# A nanobody against a bacterial four-helix bundle protein

The target is a bacterial four-helix bundle protein, or possibly one domain of it. The site is mostly helical, with a group of aromatic side chains beside a run of glutamates.

Target sequence: MEKNVKKELDTIKQMVLRWQKSYLGWARDDGGNDYLIEEFSEEISMYVSPLVRRLCENDFLTSFEHHEFMDSCYNQLNELHDLIKIKEAETKTKPKGIWA

Starting nanobody: QWQLVESGGGLVQAGGSLRLSCTASGFIIGRALSGWYRQTAGNEREWVADILLLGRINYADSVKGRFTISRDNAKNTVYLQMNSLKPEDTAVYYCAATDFDTGEESWGQGTPVTVSS

Predicted starting complex, target first:
Amino acid sequence: MEKNVKKELDTIKQMVLRWQKSYLGWARDDGGNDYLIEEFSEEISMYVSPLVRRLCENDFLTSFEHHEFMDSCYNQLNELHDLIKIKEAETKTKPKGIWA
Amino acid sequence: QWQLVESGGGLVQAGGSLRLSCTASGFIIGRALSGWYRQTAGNEREWVADILLLGRINYADSVKGRFTISRDNAKNTVYLQMNSLKPEDTAVYYCAATDFDTGEESWGQGTPVTVSS
Repeated sequence: MEKNVKKELDTIKQMVLRWQKSYLGWARDDGGNDYLIEEFSEEISMYVSPLVRRLCENDFLTSFEHHEFMDSCYNQLNELHDLIKIKEAETKTKPKGIWA
Repeated sequence: QWQLVESGGGLVQAGGSLRLSCTASGFIIGRALSGWYRQTAGNEREWVADILLLGRINYADSVKGRFTISRDNAKNTVYLQMNSLKPEDTAVYYCAATDFDTGEESWGQGTPVTVSS
């Protein structure tokens, strides 16, 4: 993998991490957050997947590198789901009717 | 730098309607997560509705079917159309937004809504 291609992938990875943080901050403590997961998944498929696919189609990435990078992006989605569950669980240990 | 300005609140009879507006300056509302919250005296803010970057919308159960959130990117504005208002909807309504790229949050000043029986 060329150094400039690696830089581009690192930039995309940092962008996806910033998106994840924004959704986590927006998530409600009392649940009902599945729509955030759906939106984040759609953004990865609409904006990230075509960029990385073009790199692979132009021989800047192998097929293995392409799949490995996309798997790493979708792992951020799984991590967001887990982080939201932690956020919701913290609320359930508080007195009824009080939001933090 | 970032500002949200709400308008459209007031006094209305039960069963009536109001349209709240939230205009952003210093950022682009189409690049933000945005929504509406409300607060009654002595309580924490309650989430009402939001609209996400790609236009996905969600509502609190208490307002579903009565309230409609929308966004006009050309006017940099988010709206809350409130129909079939009940006395329980009486609150100060706040607009909130989060810059999608930075995670920075902004809140409006609040616009009071009073629904009389």

All structures and outcomes here come from computation, with nothing measured at the bench. Numbering is sequential along each chain, not by an antibody scheme. Each round makes one mutation in the parent, the best nanobody so far, and is judged against it.

## CDR3 and the aromatic patch

Round 1 makes p.Thr98Trp in CDR3, the third binding loop, where threonine rests against target Trp26. The modelled interface deteriorates. Tryptophan contacts target Ser22, Gly25 and Trp26 and hydrogen-bonds to that serine, but binder Phe100 loses its own backbone bond there. The large ring may crowd its neighbours.

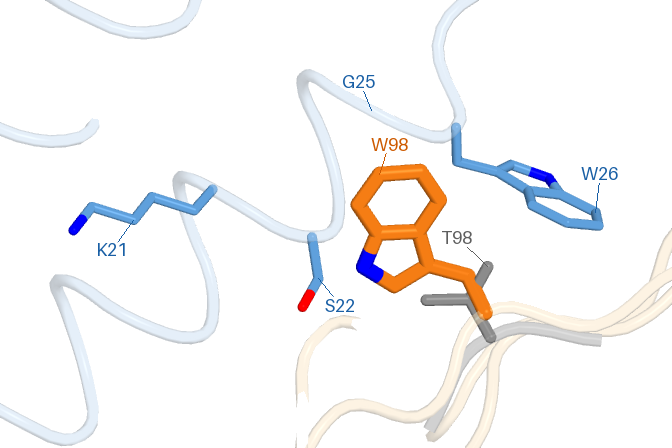
Mutation p.Thr98Trp, with the old side chain gray, the new one orange, and target Ser22, Gly25 and Trp26 blue. The close-ups each come from a single predicted structure, whose polar contacts are dashed; the text follows the consensus of the predictions, so the two can differ.

## CDR2 and the acidic helix

Binder Leu54 lies against target Glu39, Glu42, Glu43 and Tyr47, with a backbone hydrogen bond to Glu39. Round 2 tries p.Leu54Tyr, and the variant is expected to be a weaker binder. Tyrosine keeps only target Glu43 and Tyr47, suggesting that its ring cannot settle where leucine does.

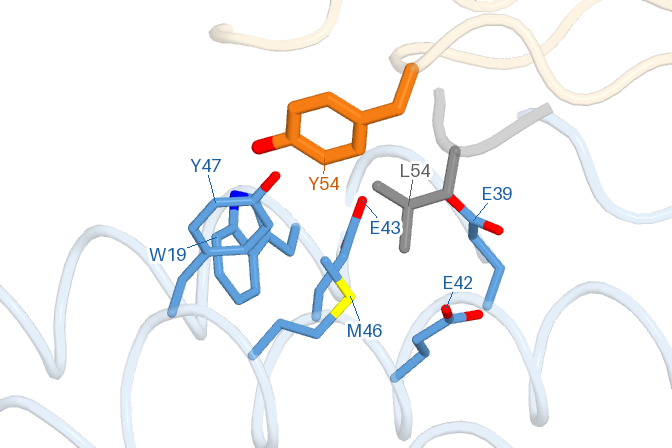
Mutation p.Leu54Tyr among target Glu39, Glu42, Glu43 and Tyr47.

Round 3 replaces the same leucine, with the same contacts, through p.Leu54Phe. This is predicted to destabilize the complex. Again only target Glu43 and Tyr47 remain in contact, and binder Phe100 loses its bond to target Ser22. Since phenylalanine lacks tyrosine's hydroxyl, the ring itself is the likely problem.

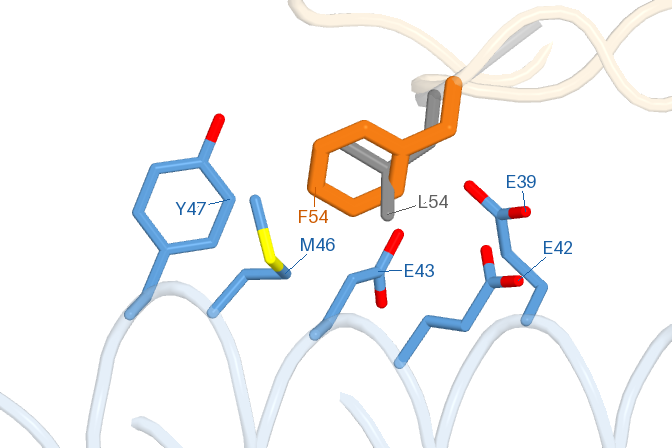
Target Glu39, Glu43 and Tyr47 around p.Leu54Phe.

In round 4, p.Asn58Ser shortens a side chain that touches target Tyr35. The modelled interface improves, and the mutation is carried forward. Serine keeps that contact, while binder Leu54 loses target Tyr47 and binder Arg56 loses its salt bridge to target Glu39. These contacts do not explain the gain.

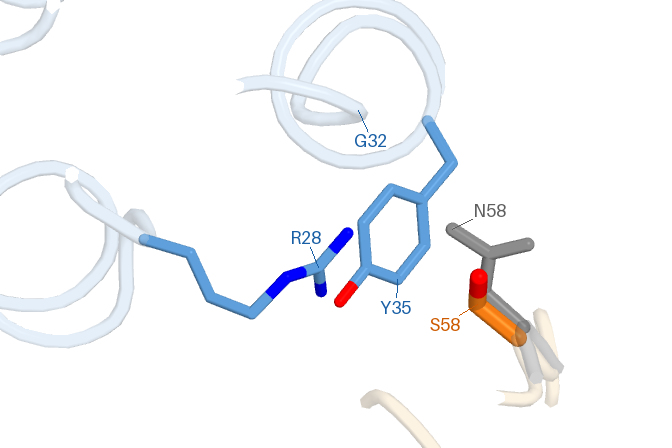
Mutation p.Asn58Ser with target Arg28, Gly32 and Tyr35.

## CDR3 between the helices

Round 5 introduces p.Phe100His. The phenylalanine contacts target Trp19, Ser22, Tyr23 and Glu43, and its backbone bonds to Ser22. The change is predicted to stabilize the complex and joins the parent. Histidine keeps those neighbours and hydrogen-bonds to target Ser22 and Glu43, so a polar ring probably suits this partly acidic spot. The contacts lost in round 4 return, and binder Ala96 meets target Trp26.

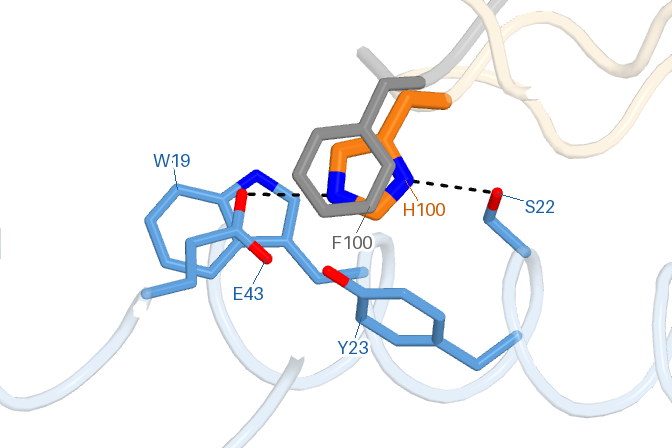
Mutation p.Phe100His among target Trp19, Ser22, Tyr23 and Glu43.

Binder Asp99 only grazes target Ser22. With p.Asp99Thr in round 6, predicted binding is about the same, so the parent stays. Threonine makes a backbone hydrogen bond to that serine, a reminder that an added bond need not bring a gain.

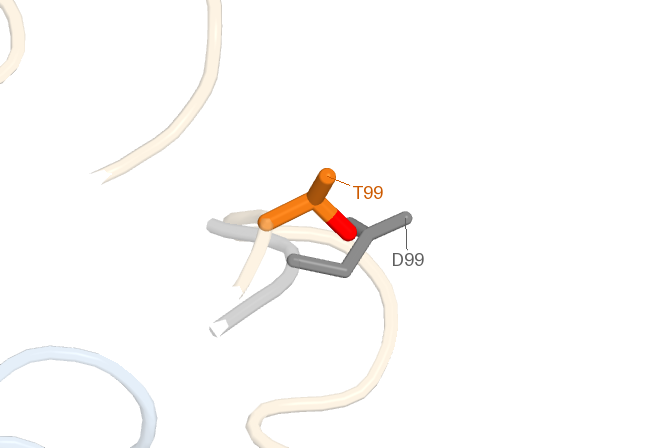
Mutation p.Asp99Thr, with no target residue near enough to draw.

Round 7, p.His100Thr, removes the histidine bonded to target Ser22 and Glu43. A weaker binder is expected. Threonine merely brushes target Arg18, Trp19 and Ser22, and binder Ala96 leaves target Trp26. The new side chain is probably too short to reach the glutamate.

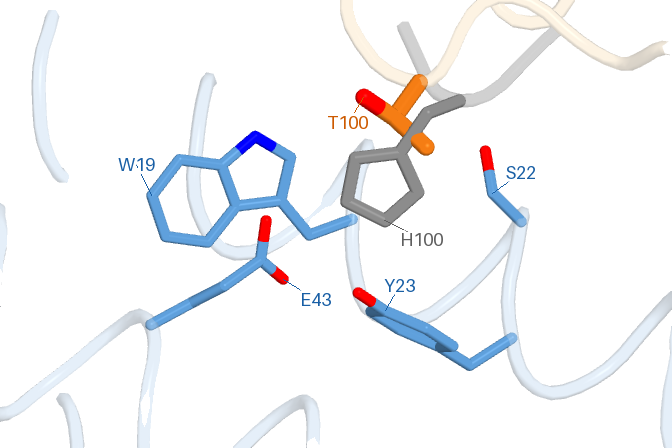
Target Trp19, Ser22, Tyr23 and Glu43 around p.His100Thr.

## Along the CDR2 and CDR3 loops

Round 8 applies p.Leu54Pro to the leucine whose backbone bonds to target Glu39. The modelled interface deteriorates sharply. Proline hardly reaches that glutamate, binder Leu53 loses its bond to it, and binder Arg56 no longer lies snugly against target Glu38 and Glu39. A contact appears between binder Tyr37 and target Trp99. Proline has no backbone NH to donate and probably distorts the loop as well.

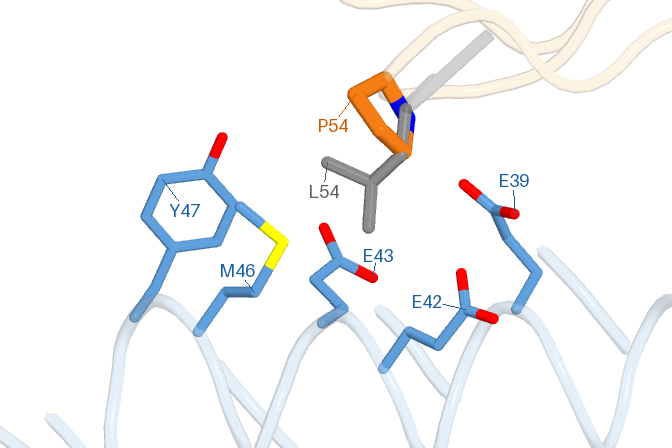
Mutation p.Leu54Pro beside target Glu39, Glu42, Glu43 and Tyr47.

In round 9, p.His100Pro replaces the ring lodged among target Trp19, Ser22, Tyr23 and Glu43. The variant is expected to be a far weaker binder. Proline has only a backbone bond to target Ser22. Binder Asp101 gains a hydrogen bond to target Trp19, while binder Ala96 loses target Trp26. Lost histidine contacts and a constrained backbone may both contribute.

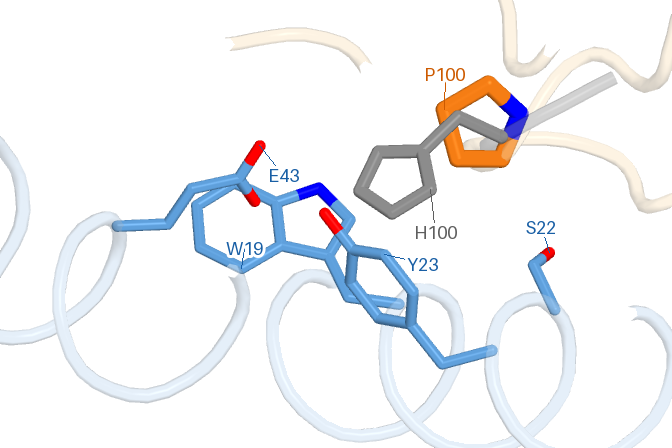
Mutation p.His100Pro with target Trp19, Ser22, Tyr23 and Glu43.

Binder Ser58 touches target Tyr35, and round 10 tests p.Ser58Tyr. The mutation is predicted to destabilize the complex. The two tyrosines meet, but binder Leu52 loses target Leu36, perhaps because the added bulk shifts the loop.

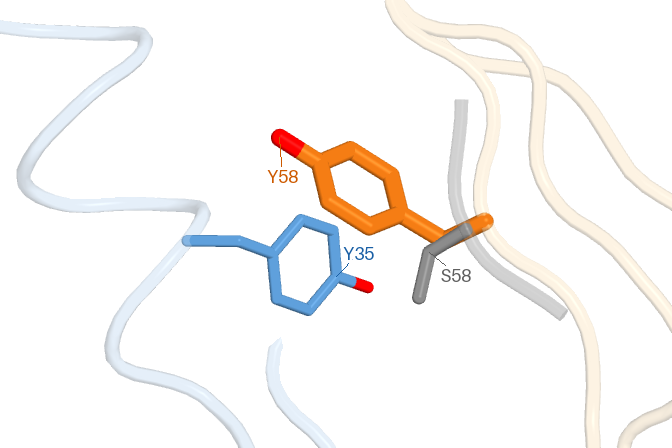
Mutation p.Ser58Tyr next to target Tyr35.

Round 11 makes p.Gly103Lys at a CDR3 position with no steady target contact. The modelled interface deteriorates severely. The nanobody can no longer be placed reliably, so its contacts cannot be read. The loop may need glycine's small size or flexibility.

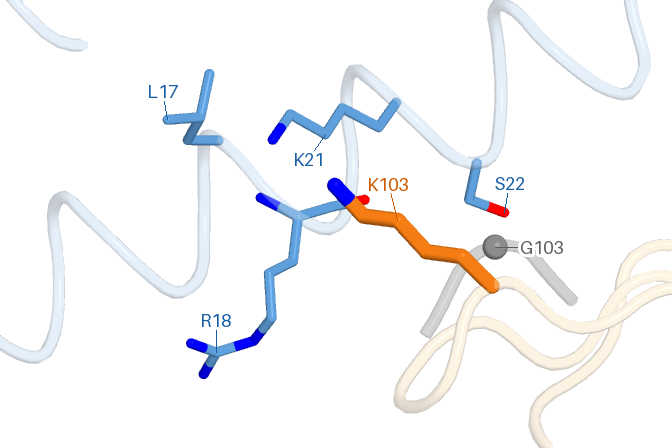
The p.Gly103Lys variant laid onto the parent's pose, near target Leu17, Arg18, Lys21 and Ser22.

Round 12 brings p.Leu53Asn to a residue whose backbone bonds to target Glu39. Predicted binding holds roughly level, and leucine is retained. Asparagine hydrogen-bonds to target Glu43 instead, plausibly an even trade.

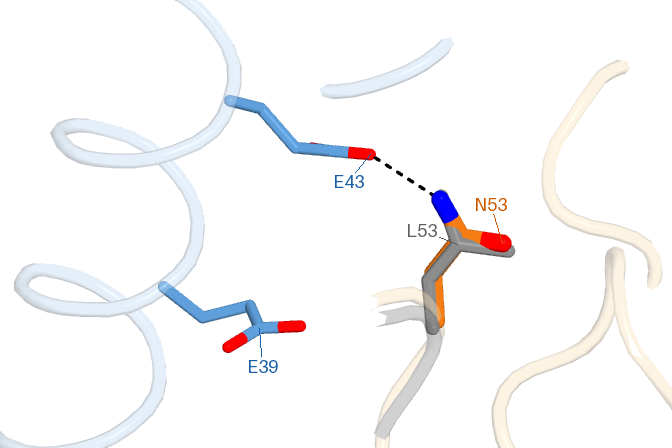
Mutation p.Leu53Asn with target Glu39 and Glu43.

## CDR1 and the aromatic patch

Binder Leu33 sits against target Tyr23 and Trp26. Round 13, p.Leu33Val, leaves the modelled interface about as good and is not kept. Valine touches only the tryptophan, which gains a contact with binder Tyr37 and trades a hydrogen bond with binder Asp50 for one with binder Thr98. Binder Leu54 and His100 lose packing against target Glu43 and Ser22, respectively. Gains and losses seem to cancel.

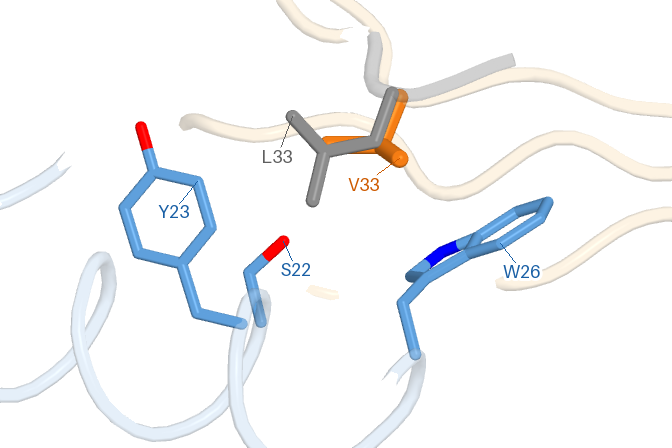
Target Ser22, Tyr23 and Trp26 around p.Leu33Val.

## The target's glutamates and Tyr35

Round 14 reverses a charge with p.Arg56Glu. The arginine lies along target Tyr35 and forms salt bridges with target Glu38, Glu39 and Glu42. The result is expected to be a weaker binder. The bridges vanish and the new carboxylate sits near target Glu38, where repulsion is likely.

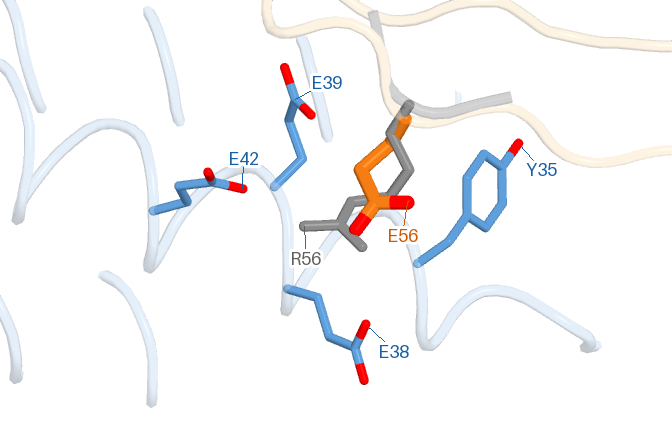
Mutation p.Arg56Glu with target Tyr35, Glu38, Glu39 and Glu42.

In round 15, p.Ser58Phe replaces the serine beside target Tyr35, and the modelled interface deteriorates. Phenylalanine keeps that contact, but binder Arg56 loses packing against target Glu39. As with tyrosine, a large ring seems to disturb its neighbours.

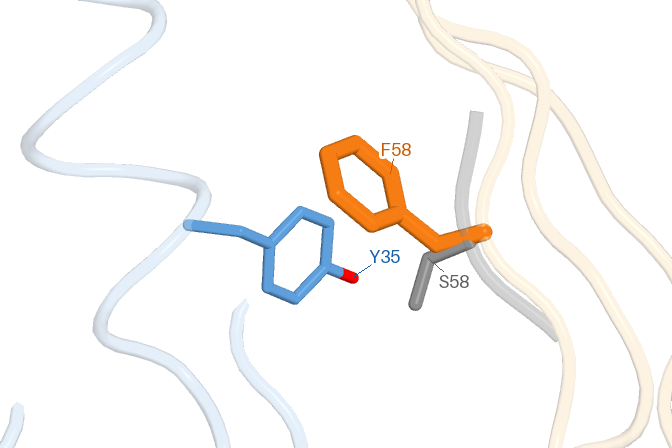
Mutation p.Ser58Phe beside target Tyr35.

Round 16 tries p.His100Asn where histidine bonds to target Ser22 and Glu43. Predicted stability is essentially unchanged, and histidine stays. Asparagine touches target Trp19 and bonds to target Glu43, while contacts elsewhere rearrange, mainly around target Trp26. Phenylalanine, threonine and proline all lack this glutamate bond, which suggests that it matters more than a ring does.

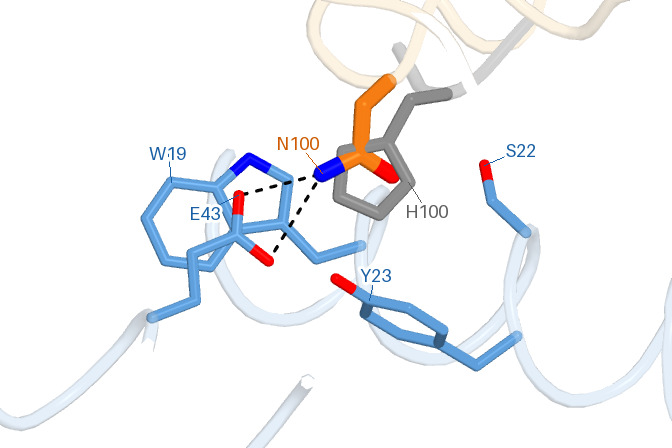
Mutation p.His100Asn among target Trp19, Ser22, Tyr23 and Glu43.

Round 17, p.Leu54Asn, puts a polar group where leucine spans target Glu39, Glu42, Glu43 and Tyr47. It is predicted to destabilize the complex. Asparagine keeps the backbone bond and adds hydrogen bonds to target Glu39 and Tyr47, but nestles only against Glu39. Binder Leu53 loses its backbone bond, and binder Arg56 loses some packing. The new bonds apparently cannot replace leucine's broad fit.

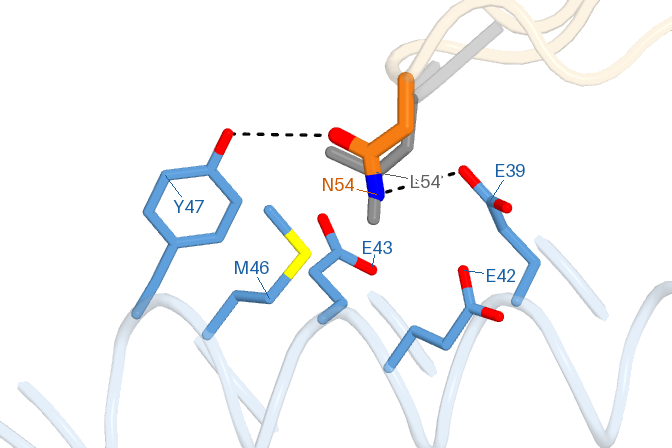
Mutation p.Leu54Asn with target Glu39, Glu42, Glu43 and Tyr47.

## Around target Trp26 and Tyr47

Binder Thr98 now touches target Ser22 and Trp26, and round 18 makes p.Thr98Leu. The variant is expected to be a stronger binder and becomes the parent. Leucine keeps both partners, although binder Ala96 loses target Trp26. A medium-sized nonpolar side chain probably covers the target's ring better than threonine, without tryptophan's bulk.

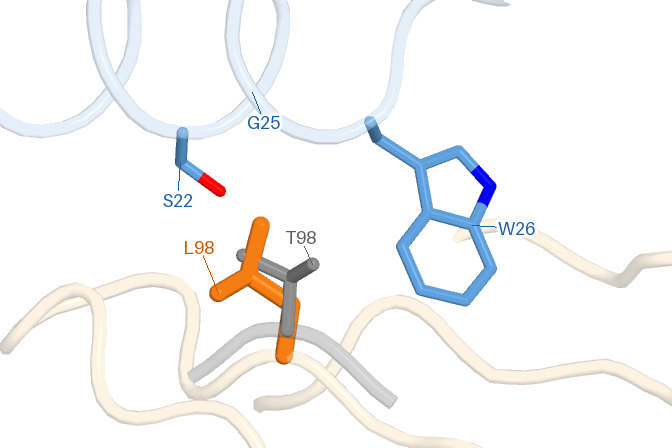
Mutation p.Thr98Leu beside target Ser22, Gly25 and Trp26.

Round 19 repeats p.Leu54Asn in this parent, where the leucine also reaches target Met46. The modelled interface deteriorates. Asparagine retains only the contact and backbone bond with target Glu39, again pointing to lost packing.

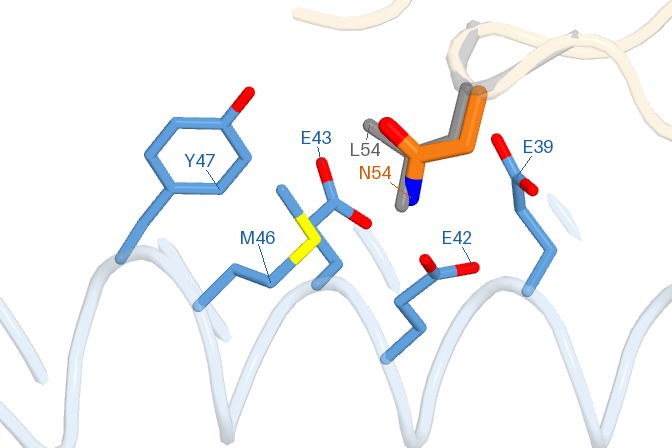
Target Glu39, Glu42, Glu43, Met46 and Tyr47 around p.Leu54Asn.

## The whole interface

The best design of the series combines p.Asn58Ser, p.Phe100His and p.Thr98Leu. Its interface is confidently modelled, and it is expected to be a far stronger binder than the start.

Final nanobody: QWQLVESGGGLVQAGGSLRLSCTASGFIIGRALSGWYRQTAGNEREWVADILLLGRISYADSVKGRFTISRDNAKNTVYLQMNSLKPEDTAVYYCAALDHDTGEESWGQGTPVTVSS

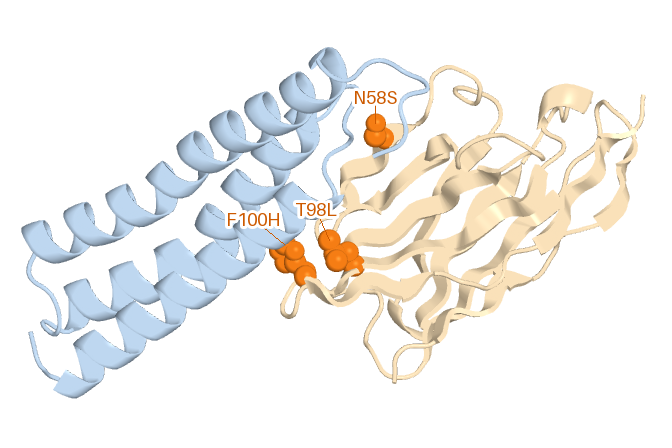
The final complex, with the target pale blue, the binder pale orange and the side chains that differ from the start as orange spheres.

Along the target's acidic helix, the predictions favor a positive charge at binder position 56, leucine at 54 with its backbone bond to target Glu39, and a small serine at 58. Over the aromatic patch, they favor leucine at binder position 98 and, at 100, a histidine or asparagine that can hydrogen-bond to target Glu43. Binder Trp47, Asp50 and Leu52 also form part of the interface but are untested, while binder positions 33, 53 and 99 tolerate the substitutions tried.

The predictions argue against giving the binder aromatic rings or asparagine at 54, aromatic rings at 58, tryptophan at 98, threonine at 100 or a negative charge at 56. They weigh most heavily against proline at 54 or 100 and lysine in place of binder Gly103.